# A minibinder for a UTRA domain: strand edge and flanking surfaces

Our starting design is a 94-residue minibinder that lays a strand along the edge of a sheet in its target, a UTRA domain-containing protein from Yersinia alsatica.

Target: MVRSDPYALISDLIEKNYGVKSKEVRQTITAVGVSPKIAKVLGVEPGSPALRIVRRYVDHNGETFVMTISIHPADRYACSIVLRPQS

Starting design: DAEEKYERFVKLFREIAAEFAPKKPPPDAFVDFFVAPLDSGDGAGLFAFAVDAEGRFEAGDEYDELFEDQIDRLDPEEKEIFERMRDRVQAFLQ

Here is the predicted structure of the unmutated complex.
Amino acid sequence: MVRSDPYALISDLIEKNYGVKSKEVRQTITAVGVSPKIAKVLGVEPGSPALRIVRRYVDHNGETFVMTISIHPADRYACSIVLRPQS
Amino acid sequence: DAEEKYERFVKLFREIAAEFAPKKPPPDAFVDFFVAPLDSGDGAGLFAFAVDAEGRFEAGDEYDELFEDQIDRLDPEEKEIFERMRDRVQAFLQ
Repeated sequence: MVRSDPYALISDLIEKNYGVKSKEVRQTITAVGVSPKIAKVLGVEPGSPALRIVRRYVDHNGETFVMTISIHPADRYACSIVLRPQS
Repeated sequence: DAEEKYERFVKLFREIAAEFAPKKPPPDAFVDFFVAPLDSGDGAGLFAFAVDAEGRFEAGDEYDELFEDQIDRLDPEEKEIFERMRDRVQAFLQ
């Protein structure tokens, strides 16, 4: 079962409509204070904690074909990662 | 044809925004900026959009301040990637 993730859906739409399939998604997550402009849009206090996620969707030729930037107030989003040990 | 590729890109962009808008009630809304050139020599437009707290989609000039603020916050490697994508779009539009 694929988890509901707007960014996974974005990648699927691009593949479906333009035939560009991602080989990998490179993700950088940083803790930030929400800027005043974004705080107004999200209805949160300026400077409140948030996760800033930059994702680069990379194709099989090594080219980034989509970059997304998202701001997630910390009380509305958690990033969960499963790491598998190698034998 | 540039016009046809631009319309296809706008259609994709609108479909992506529709996925965000119906699924994001105000308390759970987040702001997202989507930047995509199509990876081809024939290219497509570079677009930014976000969903406000009420789930309304905004694109283009009305979102420029939010978009520029987020671009200024990219690290050097990310900014280099963004600038390459932007240059490809600008070349396409000429």

Binder V31, F33 and V35 form backbone hydrogen bonds with target I71, I69 and M67. The binder's first helix rests against target I10, L13 and Y18, its second reaches target K37 and R52, and its third covers target R56 and M67.

Every structure and effect here is a prediction, with no binding measurements behind it. Substitutions are always in the binder, and each variant is compared with the baseline, the best design so far.

## The strand and its neighboring helices

We begin with L12F/A29K/F30R/P37G. L12 contacts target L13, N17 and Y18, F30 meets target H72, and A29 and P37 only graze the surface. Predicted binding is stronger, and this becomes the baseline. The binder repositions: F12 adds target I14, R30 reaches target V41, L42 and R76, and G37 pairs with the backbone of target M67. Replacing proline frees a backbone NH, which plausibly helps the strand, though the four effects cannot be separated.

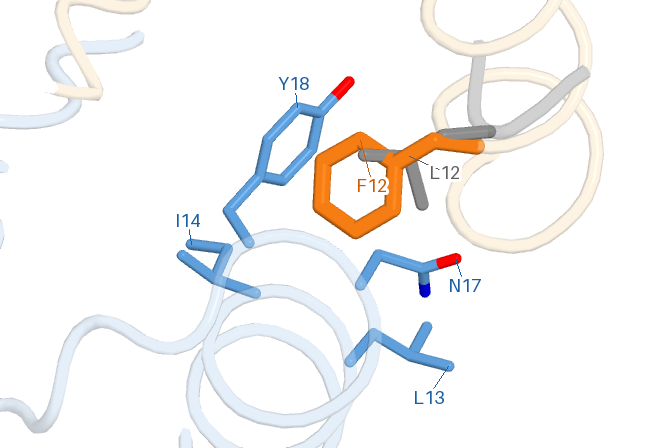
L12F beside target L13, I14, N17 and Y18, with the old binder overlaid on the new pose; old side chains are gray, new ones orange and target residues blue. Dashes in these pictures mark polar contacts in a single prediction; some don't hold up in repeat predictions, and the text doesn't count them.

Q70M replaces a glutamine that touches target I38 and I69 and hydrogen-bonds to target R52. It is predicted to be tolerated, without gain, so the baseline stays. Methionine gives up those bonds but adds target I71, perhaps an even trade of polar for nonpolar contact.

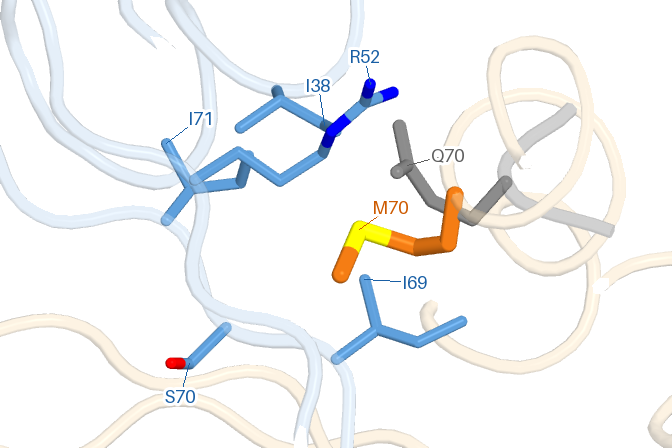
Q70M with target I38, R52, I69, S70 and I71.

Next comes F20H/V31I/E80A. F20 lies against target P6 and I10, V31 skims target L42, P73 and R76, and E80 has no lasting contact. The combination is predicted to stabilize the complex and is carried forward. In an altered pose, I31 meets target V41 and L42 and its backbone bonds to target R76, while H20 and A80 stand clear. A larger side chain may suit that nonpolar patch, but it is not tested alone.

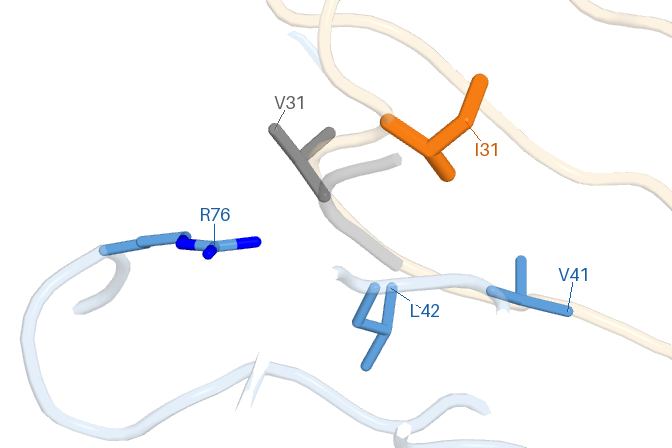
V31I with target V41, L42 and R76.

A53P changes a loop residue that brushes target S4 and P6. This is predicted to be severely damaging. P53 makes no regular contact, the binder moves, and its F33 loses target P6 and Y7. Proline may restrict the loop in a way that unsettles the strand.

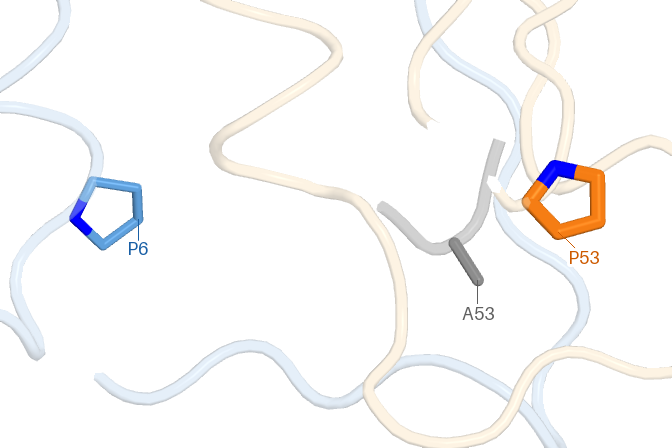
A53P near target P6.

L38N alters a strand residue whose backbone pairs with target M67. Predicted binding is much weaker. The pairing disappears, N38 touches target Y18, and binder R30 and I31 lose target R76. With the rest of this strand unchanged, asparagine seems to favor a poorer alignment.

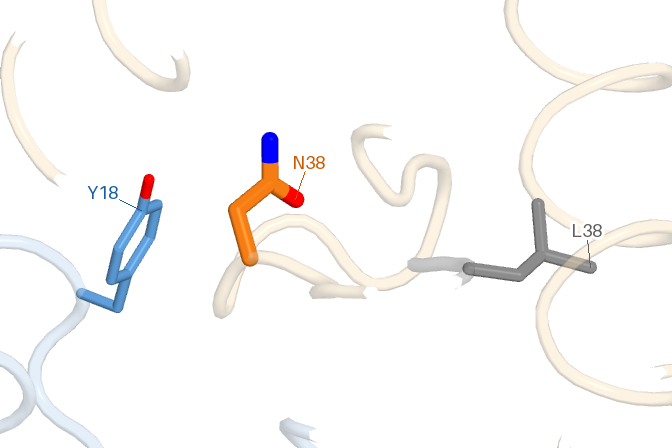
L38N near target Y18, with the old binder overlaid on the new pose.

In K23R/E78T/I81V, K23 starts away from the target, E78 touches target V54, and I81 contacts target R56, T64 and M67. The variant is predicted to destabilize the complex. V81 keeps all three partners, T78 moves to target M67, and binder S40 loses a bond to the backbone of target F65. The contacts do not single out a cause.

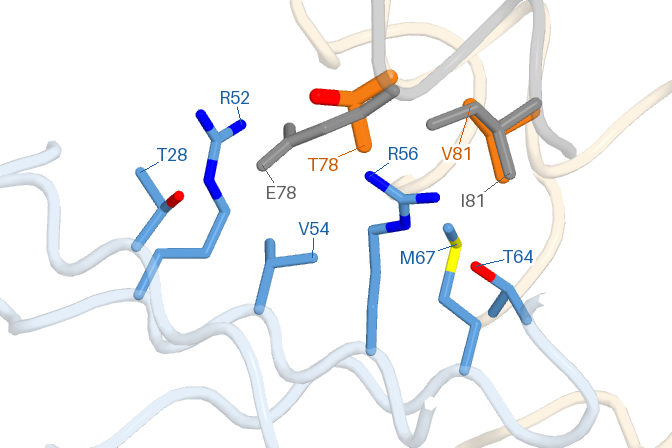
I81V and E78T among target T28, R52, V54, R56, T64 and M67.

F47Y/R73E changes a phenylalanine in light contact with target Y18 and T68, and an arginine whose backbone bonds to target R52. Here predicted binding falls steeply. The binder resettles with Y47 off the target and E73 only grazing target R52. Either the added hydroxyl or the reversed charge could disturb the binder's own packing.

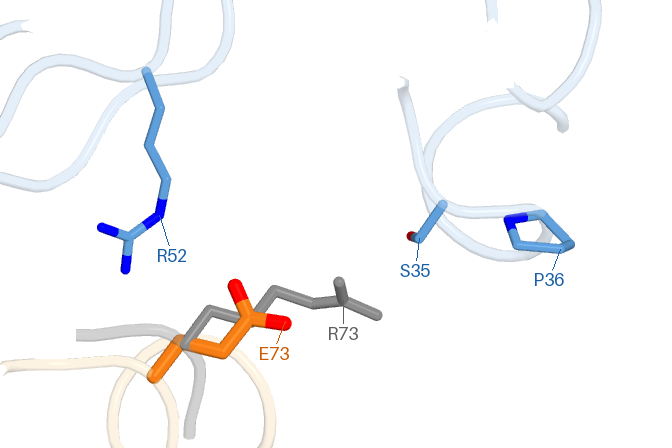
R73E with target S35, P36 and R52.

## The strand and the loop leading into it

I31R replaces the isoleucine that sits against target V41 and L42 and bonds through its backbone to target R76. The substitution is predicted to be damaging. R31 hydrogen-bonds to the backbones of target V41 and L42, but binder F33 loses target P6, Y7 and I10 as the pose changes. The new polar bonds apparently fail to repay the lost nonpolar contact.

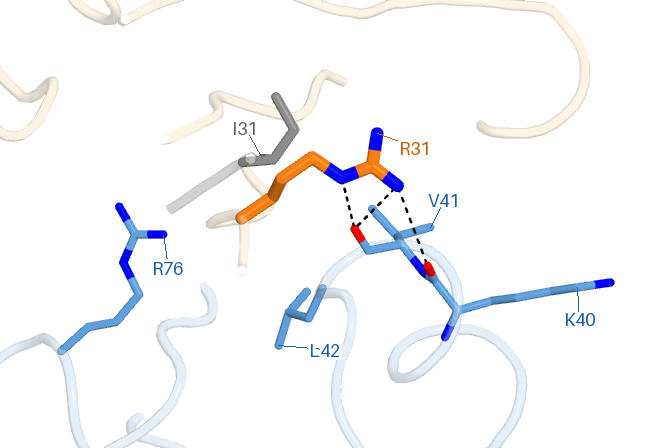
I31R with target K40, V41, L42 and R76.

K29P changes a loop lysine with no consistent partner in this baseline. It is predicted to destabilize the complex greatly. P29 just reaches target R76, while binder F33 loses target Y7 and I10, and V35 loses target S70. A stiffer loop may misdirect the strand that follows.

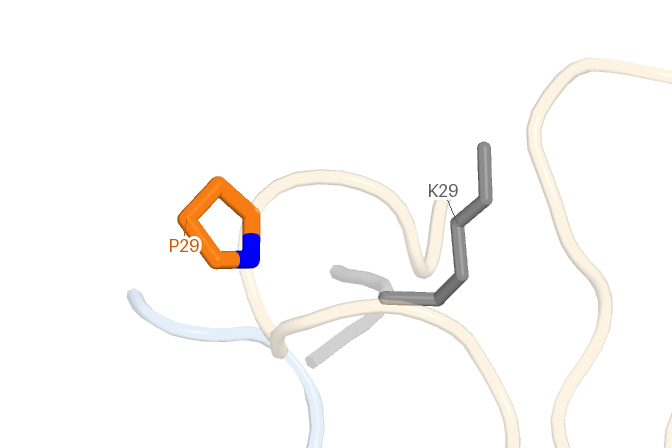
K29P, with the old binder overlaid on the new pose and no target residue close enough to draw.

For V35S/F67I, the original residues touch target S70 and I69, respectively. Predicted binding is far weaker. S35 gains a hydrogen bond to target S70 and contact with target Y7, but I67 no longer reaches the target. Serine's lower strand propensity and the missing aromatic ring are both plausible costs.

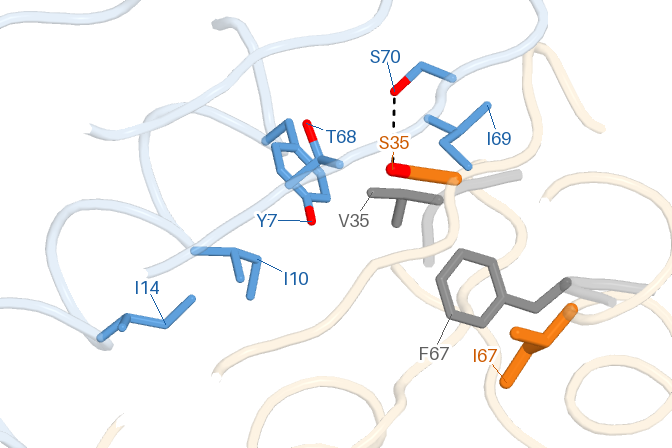
V35S and F67I with target Y7, I10, I14, T68, I69 and S70.

Now consider R30M/F34V/G37A/A53T. R30 lies against the like-charged target R76, F34 touches target I38 and pairs with target I71, and G37 and A53 make only glancing contacts. The set is predicted to be damaging. M30 moves to target H72, V34 to target Y7 and T68, and A37 pairs with target F65, while T53 stands clear. The strand appears to have slipped, with no single substitution clearly responsible.

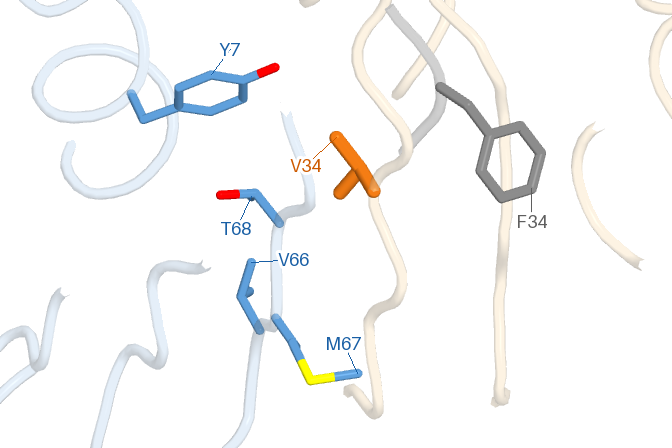
F34V with target Y7, V66, M67 and T68, the old binder overlaid on the new pose.

## Along the target's sheet

M85K replaces a third-helix methionine that covers target T64, V66 and M67. The complex is predicted to be strongly destabilized. K85 touches target F65 and bonds to the backbone of target T64, but leaves target V66 and M67 as the binder moves. A charged tip is probably a poor match for those nonpolar side chains.

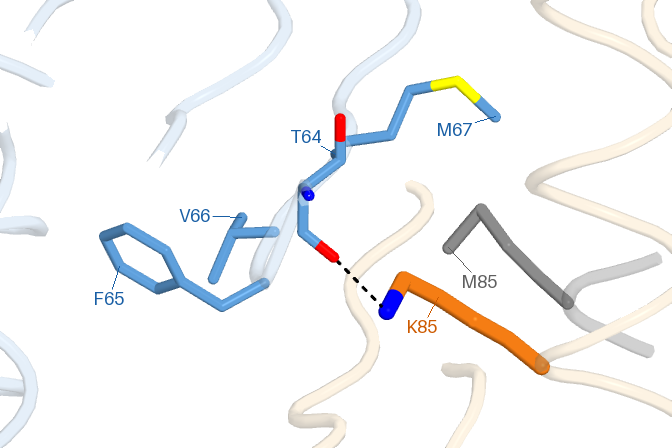
M85K with target T64, F65, V66 and M67.

F34V/L38N combines two substitutions we have met separately. F34 touches target I38 and pairs with target I71, while L38 pairs with target M67. Together they are predicted to be advantageous, and we have a new baseline. V34 only skims target I69 and S70, N38 rests on target V66, and binder K29 comes against target R76. Since L38N alone was predicted to be very damaging, its effect depends on position 34; the pair may let the strand settle into a different register.

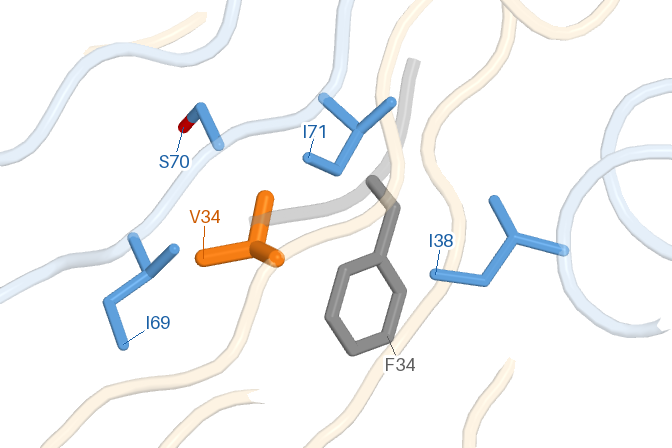
F34V with target I38, I69, S70 and I71.

In K23E/V34I/D39N/L66Y, K23 starts clear of the target, V34 grazes target I69 and S70, D39 pairs with target F65, and L66 touches target K37 and I38. Predicted binding is much weaker. The variant has no reliable modelled placement, so we cannot read new contacts or assign a cause.

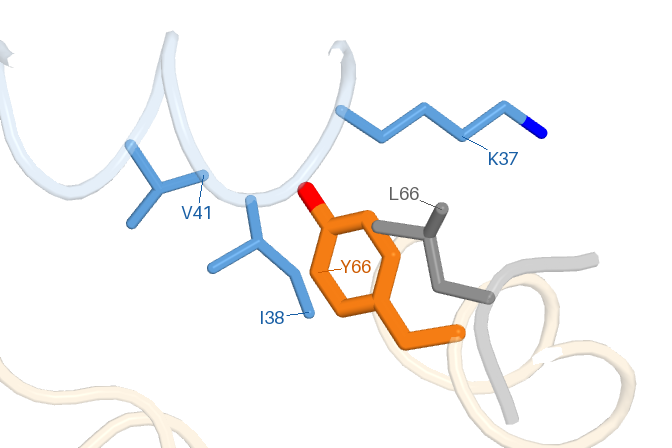
L66Y with target K37, I38 and V41.

D32Q/E65Y removes two acidic residues. D32 hydrogen-bonds to target S70 and I71 and touches target H72, while E65 forms a salt bridge with target K37. This is predicted to be highly damaging, and again the binder's position is uncertain. Losing polar anchors at two sites is a possible explanation.

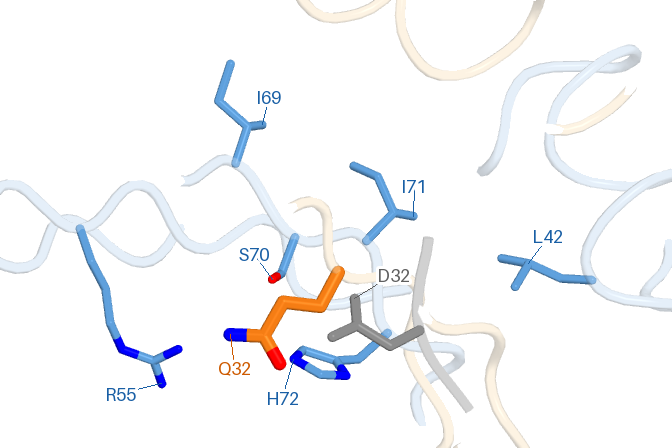
D32Q with target L42, R55, I69, S70, I71 and H72, the variant overlaid on the earlier pose.

## The first and third helices

F13Y adds a hydroxyl to a ring that lightly touches target T68 and S70. It is predicted to stabilize the complex, and joins the baseline. Y13 hydrogen-bonds to target S70, while binder D32 gives up its bonds to target S70 and I71. Binder R8 gains target N17 and Y18, and F9 gains target T68. The hydroxyl probably helps seat the first helix against the sheet.

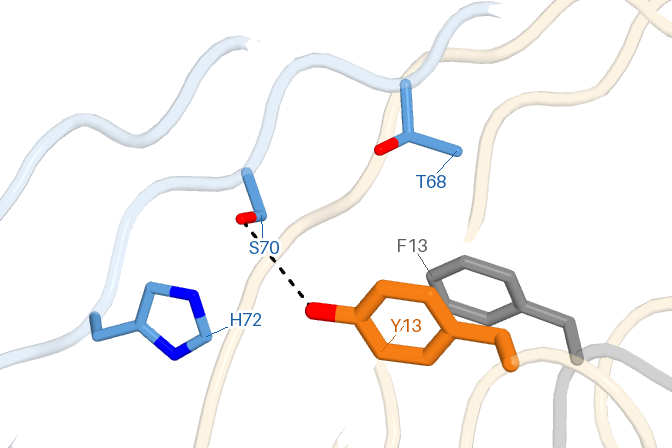
F13Y with target T68, S70 and H72.

With R14E/I81V, we change an arginine without a regular target partner and an isoleucine touching target R56 and T64. Predicted binding drops sharply. E14 also stays clear, V81 keeps only target T64, and binder R8 and F9 lose contacts in a changed pose. The charge reversal could disturb the first helix indirectly, although it is not isolated.

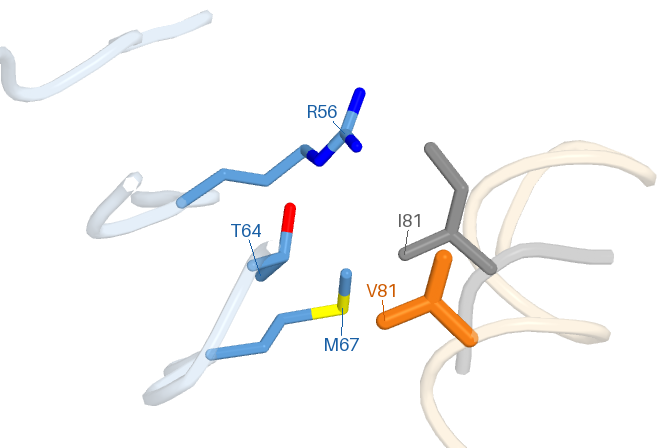
I81V with target R56, T64 and M67.

I16V/K29P alters I16, which lies against target I10 and L13, and K29, now against target R76. The pair is predicted to destabilize the complex severely. The binder repositions, V16 touches target L9 instead, and P29 meets target L42 and R76. Proline 29 was already costly alone on an earlier baseline, so the shorter valine's share is unclear.

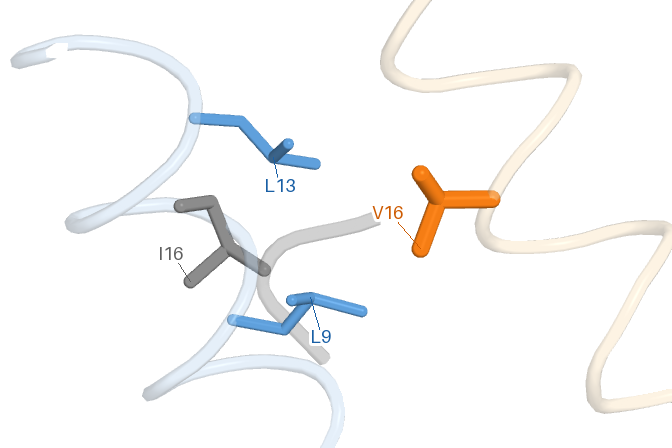
I16V with target L9 and L13, the old binder overlaid on the new pose.

In K23R/D72E/I81V, neither K23 nor D72 starts with a persistent contact, and I81 touches target R56 and T64. Predicted binding is essentially unchanged, and the baseline stays. V81 keeps both partners, R23 grazes target A78, and E72 stays clear. Valine thus seems tolerable here, which points tentatively to E78T and R14E in the earlier variants containing I81V.

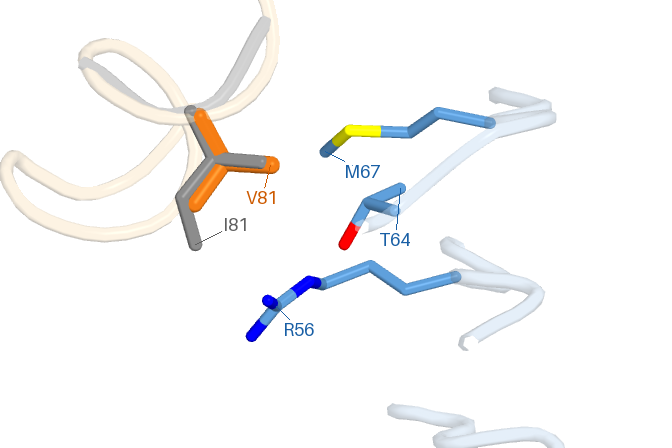
I81V beside target R56, T64 and M67.

## What this target favors

The best design is the baseline that gained F13Y. It carries L12F/F13Y/F20H/A29K/F30R/V31I/F34V/P37G/L38N/E80A, and its predicted binding is far stronger than at the start, with a confidently modelled interface.

Final design: DAEEKYERFVKFYREIAAEHAPKKPPPDKRIDFVVAGNDSGDGAGLFAFAVDAEGRFEAGDEYDELFEDQIDRLDPEEKAIFERMRDRVQAFLQ

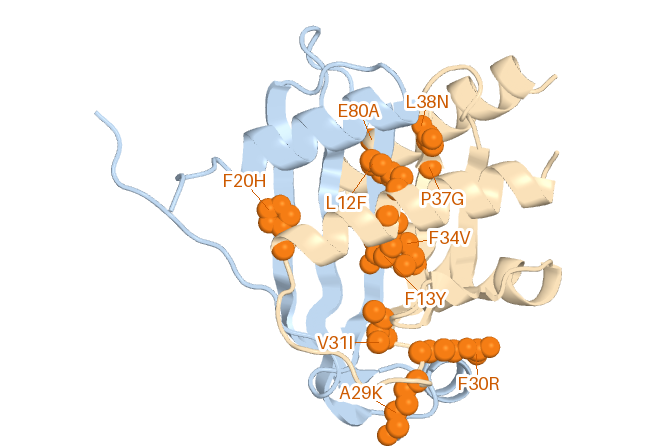
The whole final complex, with the target pale blue, the binder pale orange and side chains that differ from the start as orange spheres.

The predictions favor a continuous strand pairing, with binder F33, V35, G37 and D39 bonded to the backbones of target I71, I69, M67 and F65. Its side chains work in combination, as V34 and N38 show.

Around that strand, they favor nonpolar cover: binder F12 and I16 over target I10, L13, I14 and Y18, L66 beside target I38, and M85 on target V66 and M67. Polar groups suit specific partners, with binder Y13 at target S70, D32 at target H72 and E65 at target K37, though only Y13 is tested alone. Position 70 accepts glutamine or methionine, and position 81 appears to accept isoleucine or valine.

The predictions disfavor proline at binder positions 29 and 53, arginine at 31, lysine at 85, and L38N without F34V. A new hydrogen bond offers little when it comes at the expense of nonpolar contact or the strand's alignment.